Designing an antibody Fv against Owenweeksia hongkongensis phosphoribosylpyrophosphate synthetase

The target is phosphoribosylpyrophosphate synthetase from Owenweeksia hongkongensis, or possibly just one domain of it. The site spans a short helical stretch near the N-terminus, several strands and the loops around them.

Target sequence: MDNQYGTLSEATNALQKKGYELDFTFKPEAIVCKAINKTYEPEDFHIDEFHRFEGMSNPDDMSVVYAVTTIDGNKGMLIDAYGAYSSLSQKMAQKIRMH

Starting design: VH: EVQLVESGGGLVQPGGSLRLSCEASEITLSKYYMNWVRQAPGKGLEWVSIILDTGNTYYADSVKGRFTISRDNSKNTMYLQMNSLRAEDTAVYYCARGTPYIPFDFWGQGTLVTVSS VL: QSVLTQPPSVSAAPGQKVTISCSGSSSNIGLMFPSWYQQLPGTAPKLLIYDSDDRASGIPDRFSGSKSGTSATLGITGLQTGDEADYYCGTDDVDRIQYVFGGGTKLTVL

Here is the predicted structure of the unmutated complex.
């Protein structure tokens, strides 16, 4: 995908300036934002954009940041440090992969 | 109860090789992130390598090109193949289980690797 | 030299409170959710805290975690002599695509 940033940290800085200020965490069936004490199931959010970064010494090394907007209008970032989606539920995995 | 048992440590000369094993019980290793973490005598923890449930592998810079993590699902066992060993690789090597959600929630008791002339 | 910085040692009397700091950067503590590990003398490490502030199974509520900016803190109240151990913070570093630990903090209960 189009990746115009040199590092994931640079991408997260840019996303924060676009209003993606919350931090989301993966759970098997949902994403969670502790700062606002909210849990969102796959149908309750969408991914607006994502940025993938490969390791310099091994191109199979990857991390991904997803820009997320929830159905109640919250915007934030979801980081997958290893590109790992096999332990997610089928709904979550399909949601993440389709973007 | 979940158990992780490391083996294969020992004394080896610089430039030599060893293969460590981590055998799991009460869990299926291929469903988890499996890690090697080492601790040199009197020093802190150093992450070494991970194999994801997908089979993808990642390594610390200090071991890239010398160490290879792998898994044999039929034996429910993870391995660390260590080549071109150096004195600074001397450590207790732990295997540790994780998931994308909870890191290192179970640890083995470790196996000692000593690299010395 | 550790990517994450911890004080080498801290001490407090039984029954007191202690905090242990862990200083990192935007690519690790700033963006990710640190964990804390206890290593009692002669034993393997044990997970105490994950996701910045969630206690692992079986960990009493006198252990707590938090993060602010690029720093994480482990708090221990009601100190017991059995808490004397080495404590490590750890987290993913998203730019390195590696897991990183702090250098460790030795807690002495006097």
């Amino acid at each position: 995908m189009d990746n115009q940033y040199g590092t994931l940290s640079e991408a997260t800085n840019a996303l924060q300036k676009k209003g993606y200020e919350l931090d989301f965490t993966f759970k098997p069936e949902a994403i969670v934002c502790k700062a606002i004490n909210k849990t969102y199931e796959p149908e309750d959010f969408h991914i607006d954009e994502f940025h993938r970064f490969e390791g310099m010494s091994n191109p199979d090394d990857m991390s991904v940041v997803y820009a997320v907007t929830t159905i109640d209008g919250n915007k934030g970032m979801l980081i997958d440090a290893y590109g790992a989606y096999s332990s997610l539920s089928q709904k979550m995995a399909q949601k993440i992969r389709m973007h | 109860e979940v158990q992780l048992v490391e083996s294969g440590g020992g004394l080896v000369q610089p430039g030599g090789s060893l293969r460590l094993s981590c055998e799991a019980s009460e869990i299926t290793l291929s469903k988890y992130y499996m890690n090697w973490v080492r601790q040199a005598p009197g020093k802190g923890l150093e992450w070494v390598s991970i194999i994801l449930d997908t089979g993808n592998t990642y390594y610390a810079d200090s071991v890239k090109g010398r160490f290879t993590i792998s898994r044999d699902n039929s034996k429910n066992t993870m391995y660390l193949q260590m080549n071109s060993l150096r004195a600074e690789d001397t450590a207790v090597y732990y295997c540790a289980r994780g998931t994308p959600y909870i890191p290192f929630d179970f640890w083995g008791q470790g196996t000692l690797v000593t690299v010395s002339s | 030299q550790s990517v994450l910085t911890q004080p080498p040692s801290v001490s407090a009397a039984p029954g007191q409170k202690v905090t242990i700091s862990c200083s990192g950067s935007s690519s690790n503590i700033g963006l990710m959710f640190p964990s804390w590990y206890q290593q009692l003398p002669g034993t393997a490490p044990k997970l105490l805290i994950y996701d910045s502030d969630d206690r692992a199974s079986g960990i009493p509520d006198r252990f707590s975690g938090s993060k602010s900016g690029t720093s994480a803190t482990l708090g221990i109240t009601g100190l017991q002599t059995g808490d004397e151990a080495d404590y490590y913070c750890g987290t993913d570093d998203v730019d390195r695509i590696q897991y990183v630990f702090g250098g460790g903090t030795k807690l002495t209960v006097l």

Every structure and binding outcome here is computed, and none is measured. Antibody residues carry the prefix H: or L: for the heavy or light chain, while residues without a prefix belong to the target. Numbering runs sequentially along each chain, not by an antibody scheme.

In the starting model, CDR-H3 sits against Phe26, Lys27, Pro28 and Ser87, and CDR-H2 meets Asp61, Tyr82 and Ser86. CDR-L1 covers Thr12, Asp23, Thr25 and Ile79, and three aspartates in CDR-L2 pair with Lys27 and Lys34. CDR-L3 reaches from Thr7, Leu8 and Ser9 across to Tyr82. Each step is made on, and compared with, the working design, meaning the best one so far.

Step 1. L:F33Y leaves predicted binding about where it was. This CDR-L1 ring lies against Asp23 and Thr25 as either phenylalanine or tyrosine, and the added hydroxyl finds no hydrogen-bond partner. Elsewhere, H:Tyr101 loses a hydrogen bond to Ser87. The position appears to accept either ring, and the starting design remains the working design.

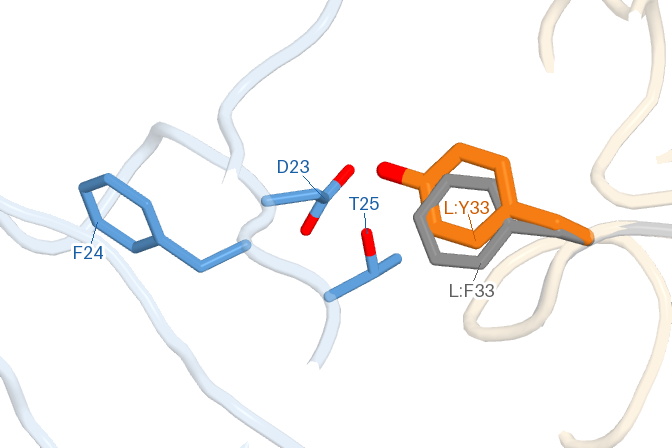
L:F33Y beside Asp23, Phe24 and Thr25, with the old side chain in gray, the new one in orange and target residues in blue. Here and below, any dashes link polar atoms that lie close in one sampled model; the text follows the consensus of the predictions, so the two can differ.

Step 2. H:D53N scores level with the working design. In CDR-H2, asparagine hydrogen-bonds to Ser86 just as aspartate does, which makes sense because a serine hydroxyl can pair with either an amide or a carboxylate. Nearby, H:Ile50 picks up contact with Tyr82, and H:Tyr101 trades a hydrogen bond to Ser87 for packing. The negative charge seems dispensable, but the substitution brings no advantage and is not kept.

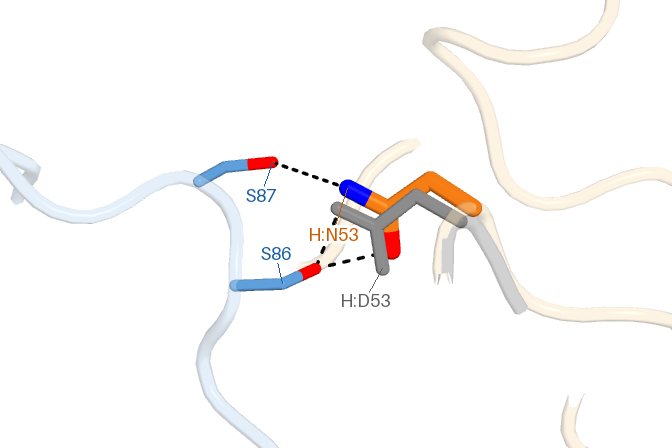
H:D53N, shown with Ser86 and Ser87 of the target.

Step 3. With L:D92Y, the model finds the antibody about as likely to bind as before. The CDR-L3 aspartate touches Ala81 and hydrogen-bonds to Tyr82. Tyrosine rests against both residues and makes its hydrogen bond to Ser63 instead. H:Ile50 gains contact with Tyr82 and L:Val94 with Ile79, while L:Ile97 loses Tyr82. There is room for a much larger side chain, but the exchanges seem to cancel, so L:Asp92 stays.

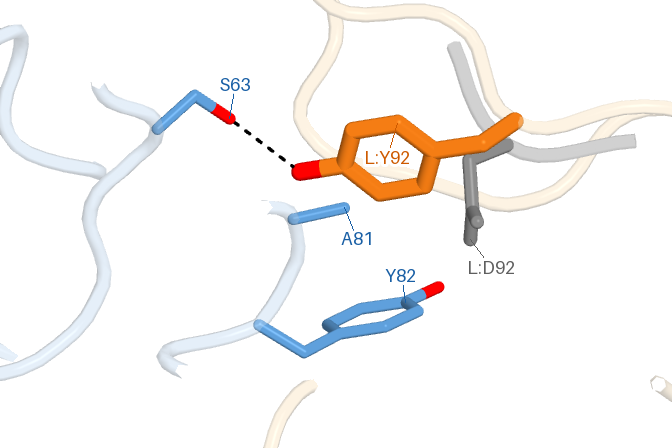
L:D92Y among Ser63, Ala81 and Tyr82.

Step 4. H:Y58R + H:Y101F is predicted to boost binding. In CDR-H2, H:Tyr58 simply lies against Asp61 and Tyr82. Arginine keeps both contacts and adds a salt bridge to Asp61 and a hydrogen bond to the Ala81 backbone, a natural fit for a long, positive side chain beside an acidic loop. In CDR-H3, phenylalanine gives up the tyrosine's hydrogen bonds to Ser87, still covers Phe26, Lys27 and Pro28, and now packs against Ser87 and Leu88 too.

The wider interface shifts as well. H:Tyr33 and H:Ile50 close in on Tyr82 and L:Asp54 pairs with Lys27, while L:Asp95 loses part of its hold on Thr7 and Leu8 and L:Ile97 leaves Tyr82. Both substitutions make chemical sense, but because they arrive together, neither can be given the credit. Both enter the working design.

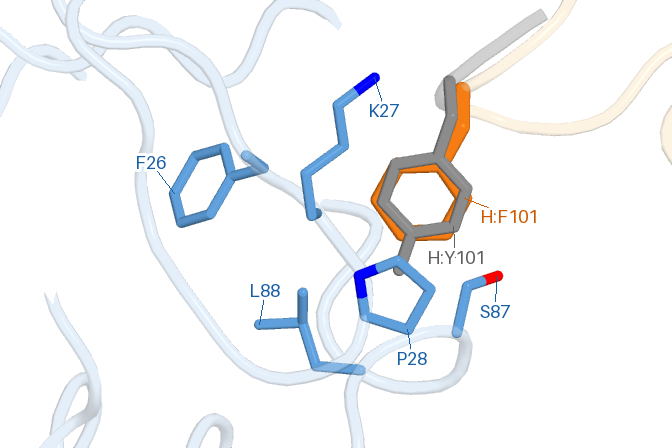
H:Y101F against Phe26, Lys27, Pro28, Ser87 and Leu88.

Step 5. H:D53T makes no real difference to predicted binding. Threonine loses the hydrogen bond to Ser86 and has no consistent contact with the target. Meanwhile, H:Asn56 gains contact with Asp61 and L:Asp92 loses Ala81. Since aspartate, asparagine and threonine all fare alike here, the Ser86 bond probably contributes little. The working design keeps its aspartate.

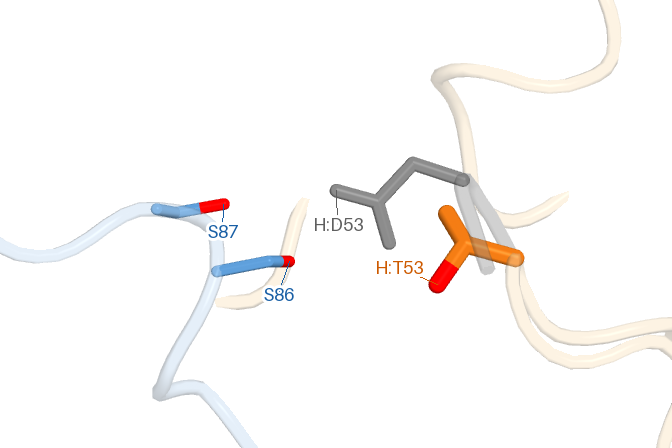
H:D53T near Ser86 and Ser87.

Step 6. H:F101T is predicted to destabilize the complex severely. Phenylalanine spans Phe26, Lys27, Pro28, Ser87 and Leu88, whereas with threonine the model cannot settle on a reliable binding arrangement, so there are no new contacts to compare. A small, polar side chain presumably cannot cover the largely nonpolar patch that either aromatic ring fills. This suggests that the position anchors CDR-H3, and H:Phe101 is retained.

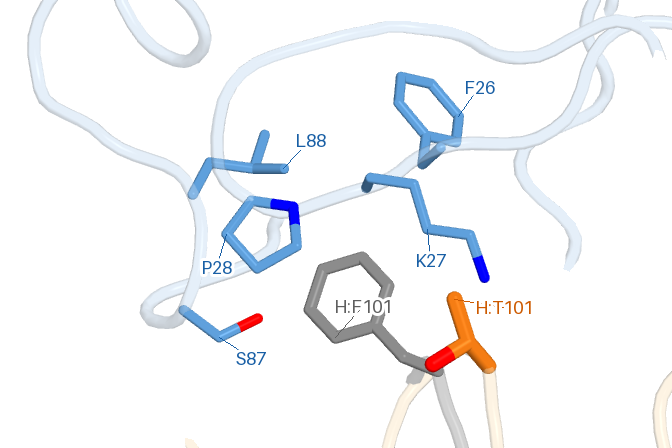
H:F101T, with Phe26, Lys27, Pro28, Ser87 and Leu88 drawn on the target.

Step 7. L:D53Q is predicted to bind neither better nor worse. The CDR-L2 aspartate forms a salt bridge with Lys34, and glutamine only leans against that lysine. The backbone hydrogen bond from L:Asp51 to Lys34 also goes, while one appears between the H:Thr57 backbone and Asn58. L:Asp54 is still available to pair with Lys34, which may be why one charge can be spared. The substitution is not adopted.

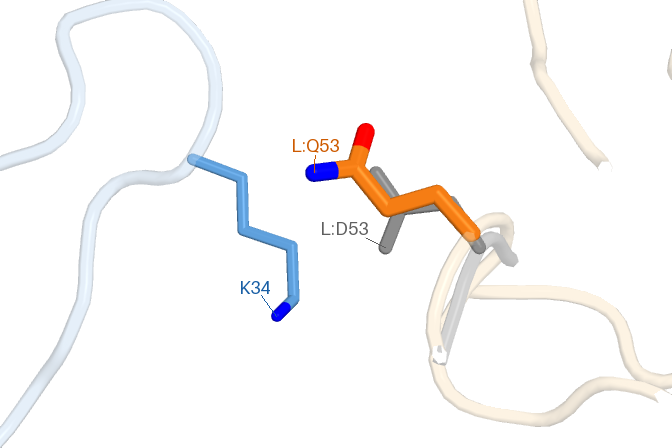
L:D53Q next to Lys34.

Step 8. H:Y33D scores below the working design. The CDR-H1 tyrosine packs against Tyr82 and Ala84, but aspartate makes no lasting contact with the target. The likely cost is the loss of a broad ring from the group of side chains around Tyr82, since a short carboxylate has neither the reach nor the nonpolar surface to replace it. H:Tyr33 stays.

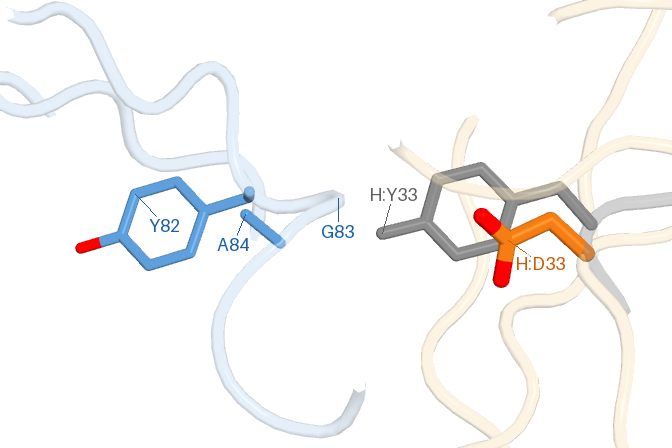
H:Y33D by the loop containing Tyr82, Gly83 and Ala84.

Step 9. H:P100K is predicted to stabilize the complex. Proline at this CDR-H3 position touches only Ser87. Lysine packs along Phe26 and Leu88, forms a salt bridge with Asp80 and hydrogen-bonds to the Ala84 backbone. Both parts of the side chain seem useful, with the hydrocarbon stem lying on nonpolar residues and the charged tip reaching oxygen atoms that proline cannot. L:Asp95 also regains contact with Thr7. The lysine joins H:Arg58 and H:Phe101 in the working design.

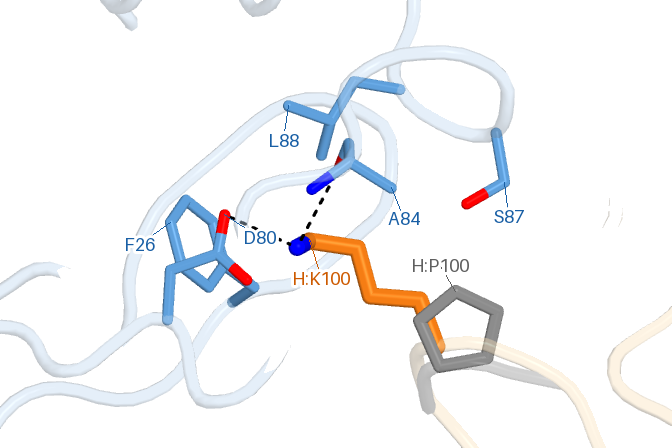
H:P100K with Phe26, Asp80, Ala84, Ser87 and Leu88.

Step 10. L:D95Q is predicted to diminish binding sharply. The CDR-L3 aspartate sits against Thr7 and hydrogen-bonds to both the backbone and the side chain of Ser9. Glutamine only grazes these two residues, and L:Asp92 loses Ala81. This is the start of a target helix, where exposed backbone NH groups and the helix dipole typically favor a carboxylate. A longer, neutral amide probably cannot cap the helix in the same way, and the working design is unchanged.

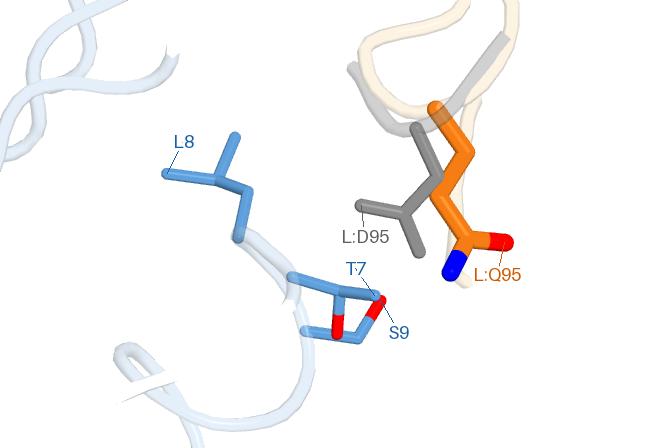
L:D95Q facing Thr7, Leu8 and Ser9.

Step 11. L:M32E makes the antibody far less likely to bind, by the model. Methionine in CDR-L1 packs on Ile79, while glutamate makes only glancing contact with Ile79 and Ala81. The two side chains are similar in length, so chemistry is the more plausible explanation: a carboxylate is costly to strip of water against a nonpolar surface. A new contact between H:Tyr33 and Ala84 does not make up for it, and L:Met32 is kept.

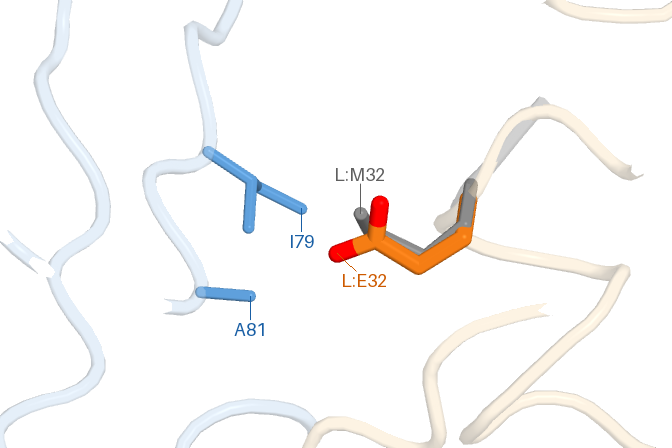
L:M32E opposite Ile79 and Ala81.

Step 12. L:D95Y scores far below the working design. Tyrosine loses the aspartate's hydrogen bonds to Ser9 and just brushes Thr7. Across the interface, H:Asn56 also loses its hydrogen bond to the Asp60 backbone. Glutamine and tyrosine can both form hydrogen bonds in principle, so their shared result suggests that this spot needs the short reach of aspartate, its charge, or both. L:Asp95 remains in place.

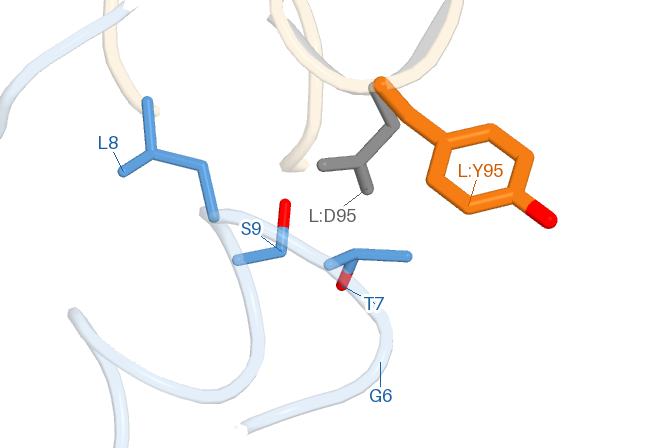
L:D95Y alongside Gly6, Thr7, Leu8 and Ser9.

Step 13. With H:F101L, the design is predicted to bind worse. Leucine touches the same residues as phenylalanine, namely Phe26, Lys27, Pro28, Ser87 and Leu88, so its contacts alone do not explain the drop. Around it, H:Lys100 loses Phe26 and H:Arg58 loses a hydrogen bond to the Met62 backbone, although new contacts form with Ala84 and Ser86. Leucine costs less than threonine does, which suggests that nonpolar bulk does part of the job and a flat aromatic ring does it better. The phenylalanine stays.

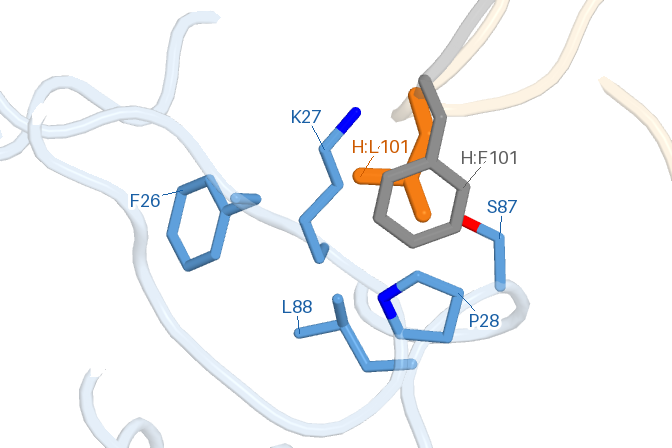
H:F101L at the patch formed by Phe26, Lys27, Pro28, Ser87 and Leu88.

Step 14. H:L52I scores above the working design. Leucine and isoleucine both pack on Tyr82, and the visible differences lie further along CDR-H2 and just beyond it. H:Asn56 swaps its hydrogen bond from the Asp60 backbone to Asn58, and H:Arg58 and the framework residue H:Lys64 gain contact with Met56. H:Arg58 gives up its packing on Asp61 and its bond to the Met62 backbone, but keeps the salt bridge. Isoleucine branches closer to the backbone and may seat the loop differently, though the contacts do not establish the cause. The substitution is carried forward.

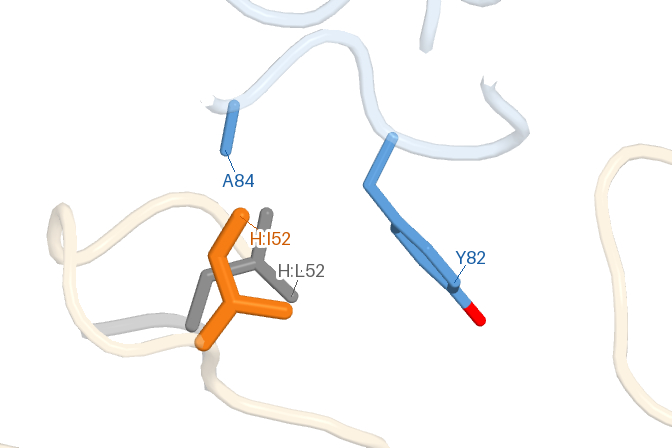
H:L52I beside Tyr82 and Ala84.

Step 15. L:I97L has no appreciable effect on predicted binding. Isoleucine at this CDR-L3 position now touches Met56, and leucine touches the adjacent Gly55 instead. One modest contact replaces another, so branching seems to matter little here. The working design keeps L:Ile97.

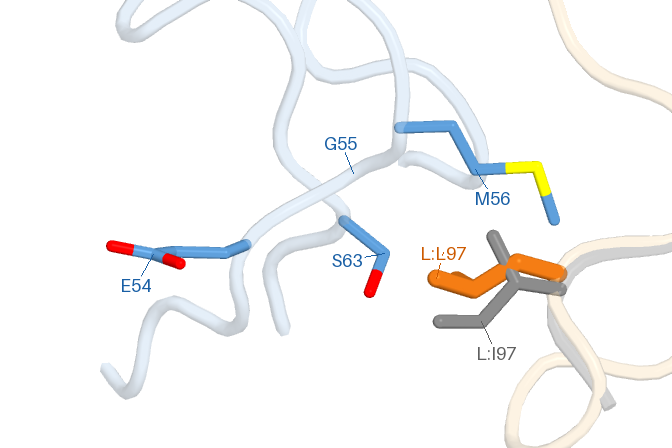
L:I97L near Glu54, Gly55, Met56 and Ser63.

The best design overall is the one from step 14, carrying H:L52I + H:Y58R + H:P100K + H:Y101F with an unchanged light chain. It is predicted to bind far better than the starting design, and its interface is modelled with confidence.

Final design: VH: EVQLVESGGGLVQPGGSLRLSCEASEITLSKYYMNWVRQAPGKGLEWVSIIIDTGNTRYADSVKGRFTISRDNSKNTMYLQMNSLRAEDTAVYYCARGTKFIPFDFWGQGTLVTVSS VL: QSVLTQPPSVSAAPGQKVTISCSGSSSNIGLMFPSWYQQLPGTAPKLLIYDSDDRASGIPDRFSGSKSGTSATLGITGLQTGDEADYYCGTDDVDRIQYVFGGGTKLTVL

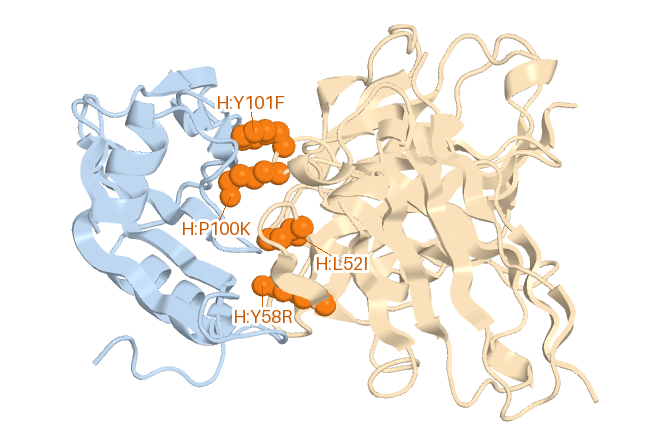
The whole final complex, with the target in pale blue, the antibody in pale orange and the side chains that differ from the start as orange spheres.

For this target, the predictions favor nonpolar packing combined with a few well-placed charges. H:101 wants an aromatic ring over Phe26, Lys27, Pro28 and Leu88, and H:100 wants a long, positive side chain that reaches Asp80. Tyr82 is best surrounded by a ring at H:33 and isoleucine at H:52. Arginine at H:58 suits Asp61, although its benefit is seen only together with H:Y101F. On the light chain, the model favors aspartate at L:95 for the helix start at Ser9, and a nonpolar side chain such as methionine at L:32 against Ile79.

H:53, L:33, L:53, L:92 and L:97 tolerate the substitutions tried but gain nothing from them. The changes the predictions argue against are a smaller, nonaromatic residue at H:101, an acidic residue at H:33 or L:32, and a larger, neutral replacement for L:Asp95.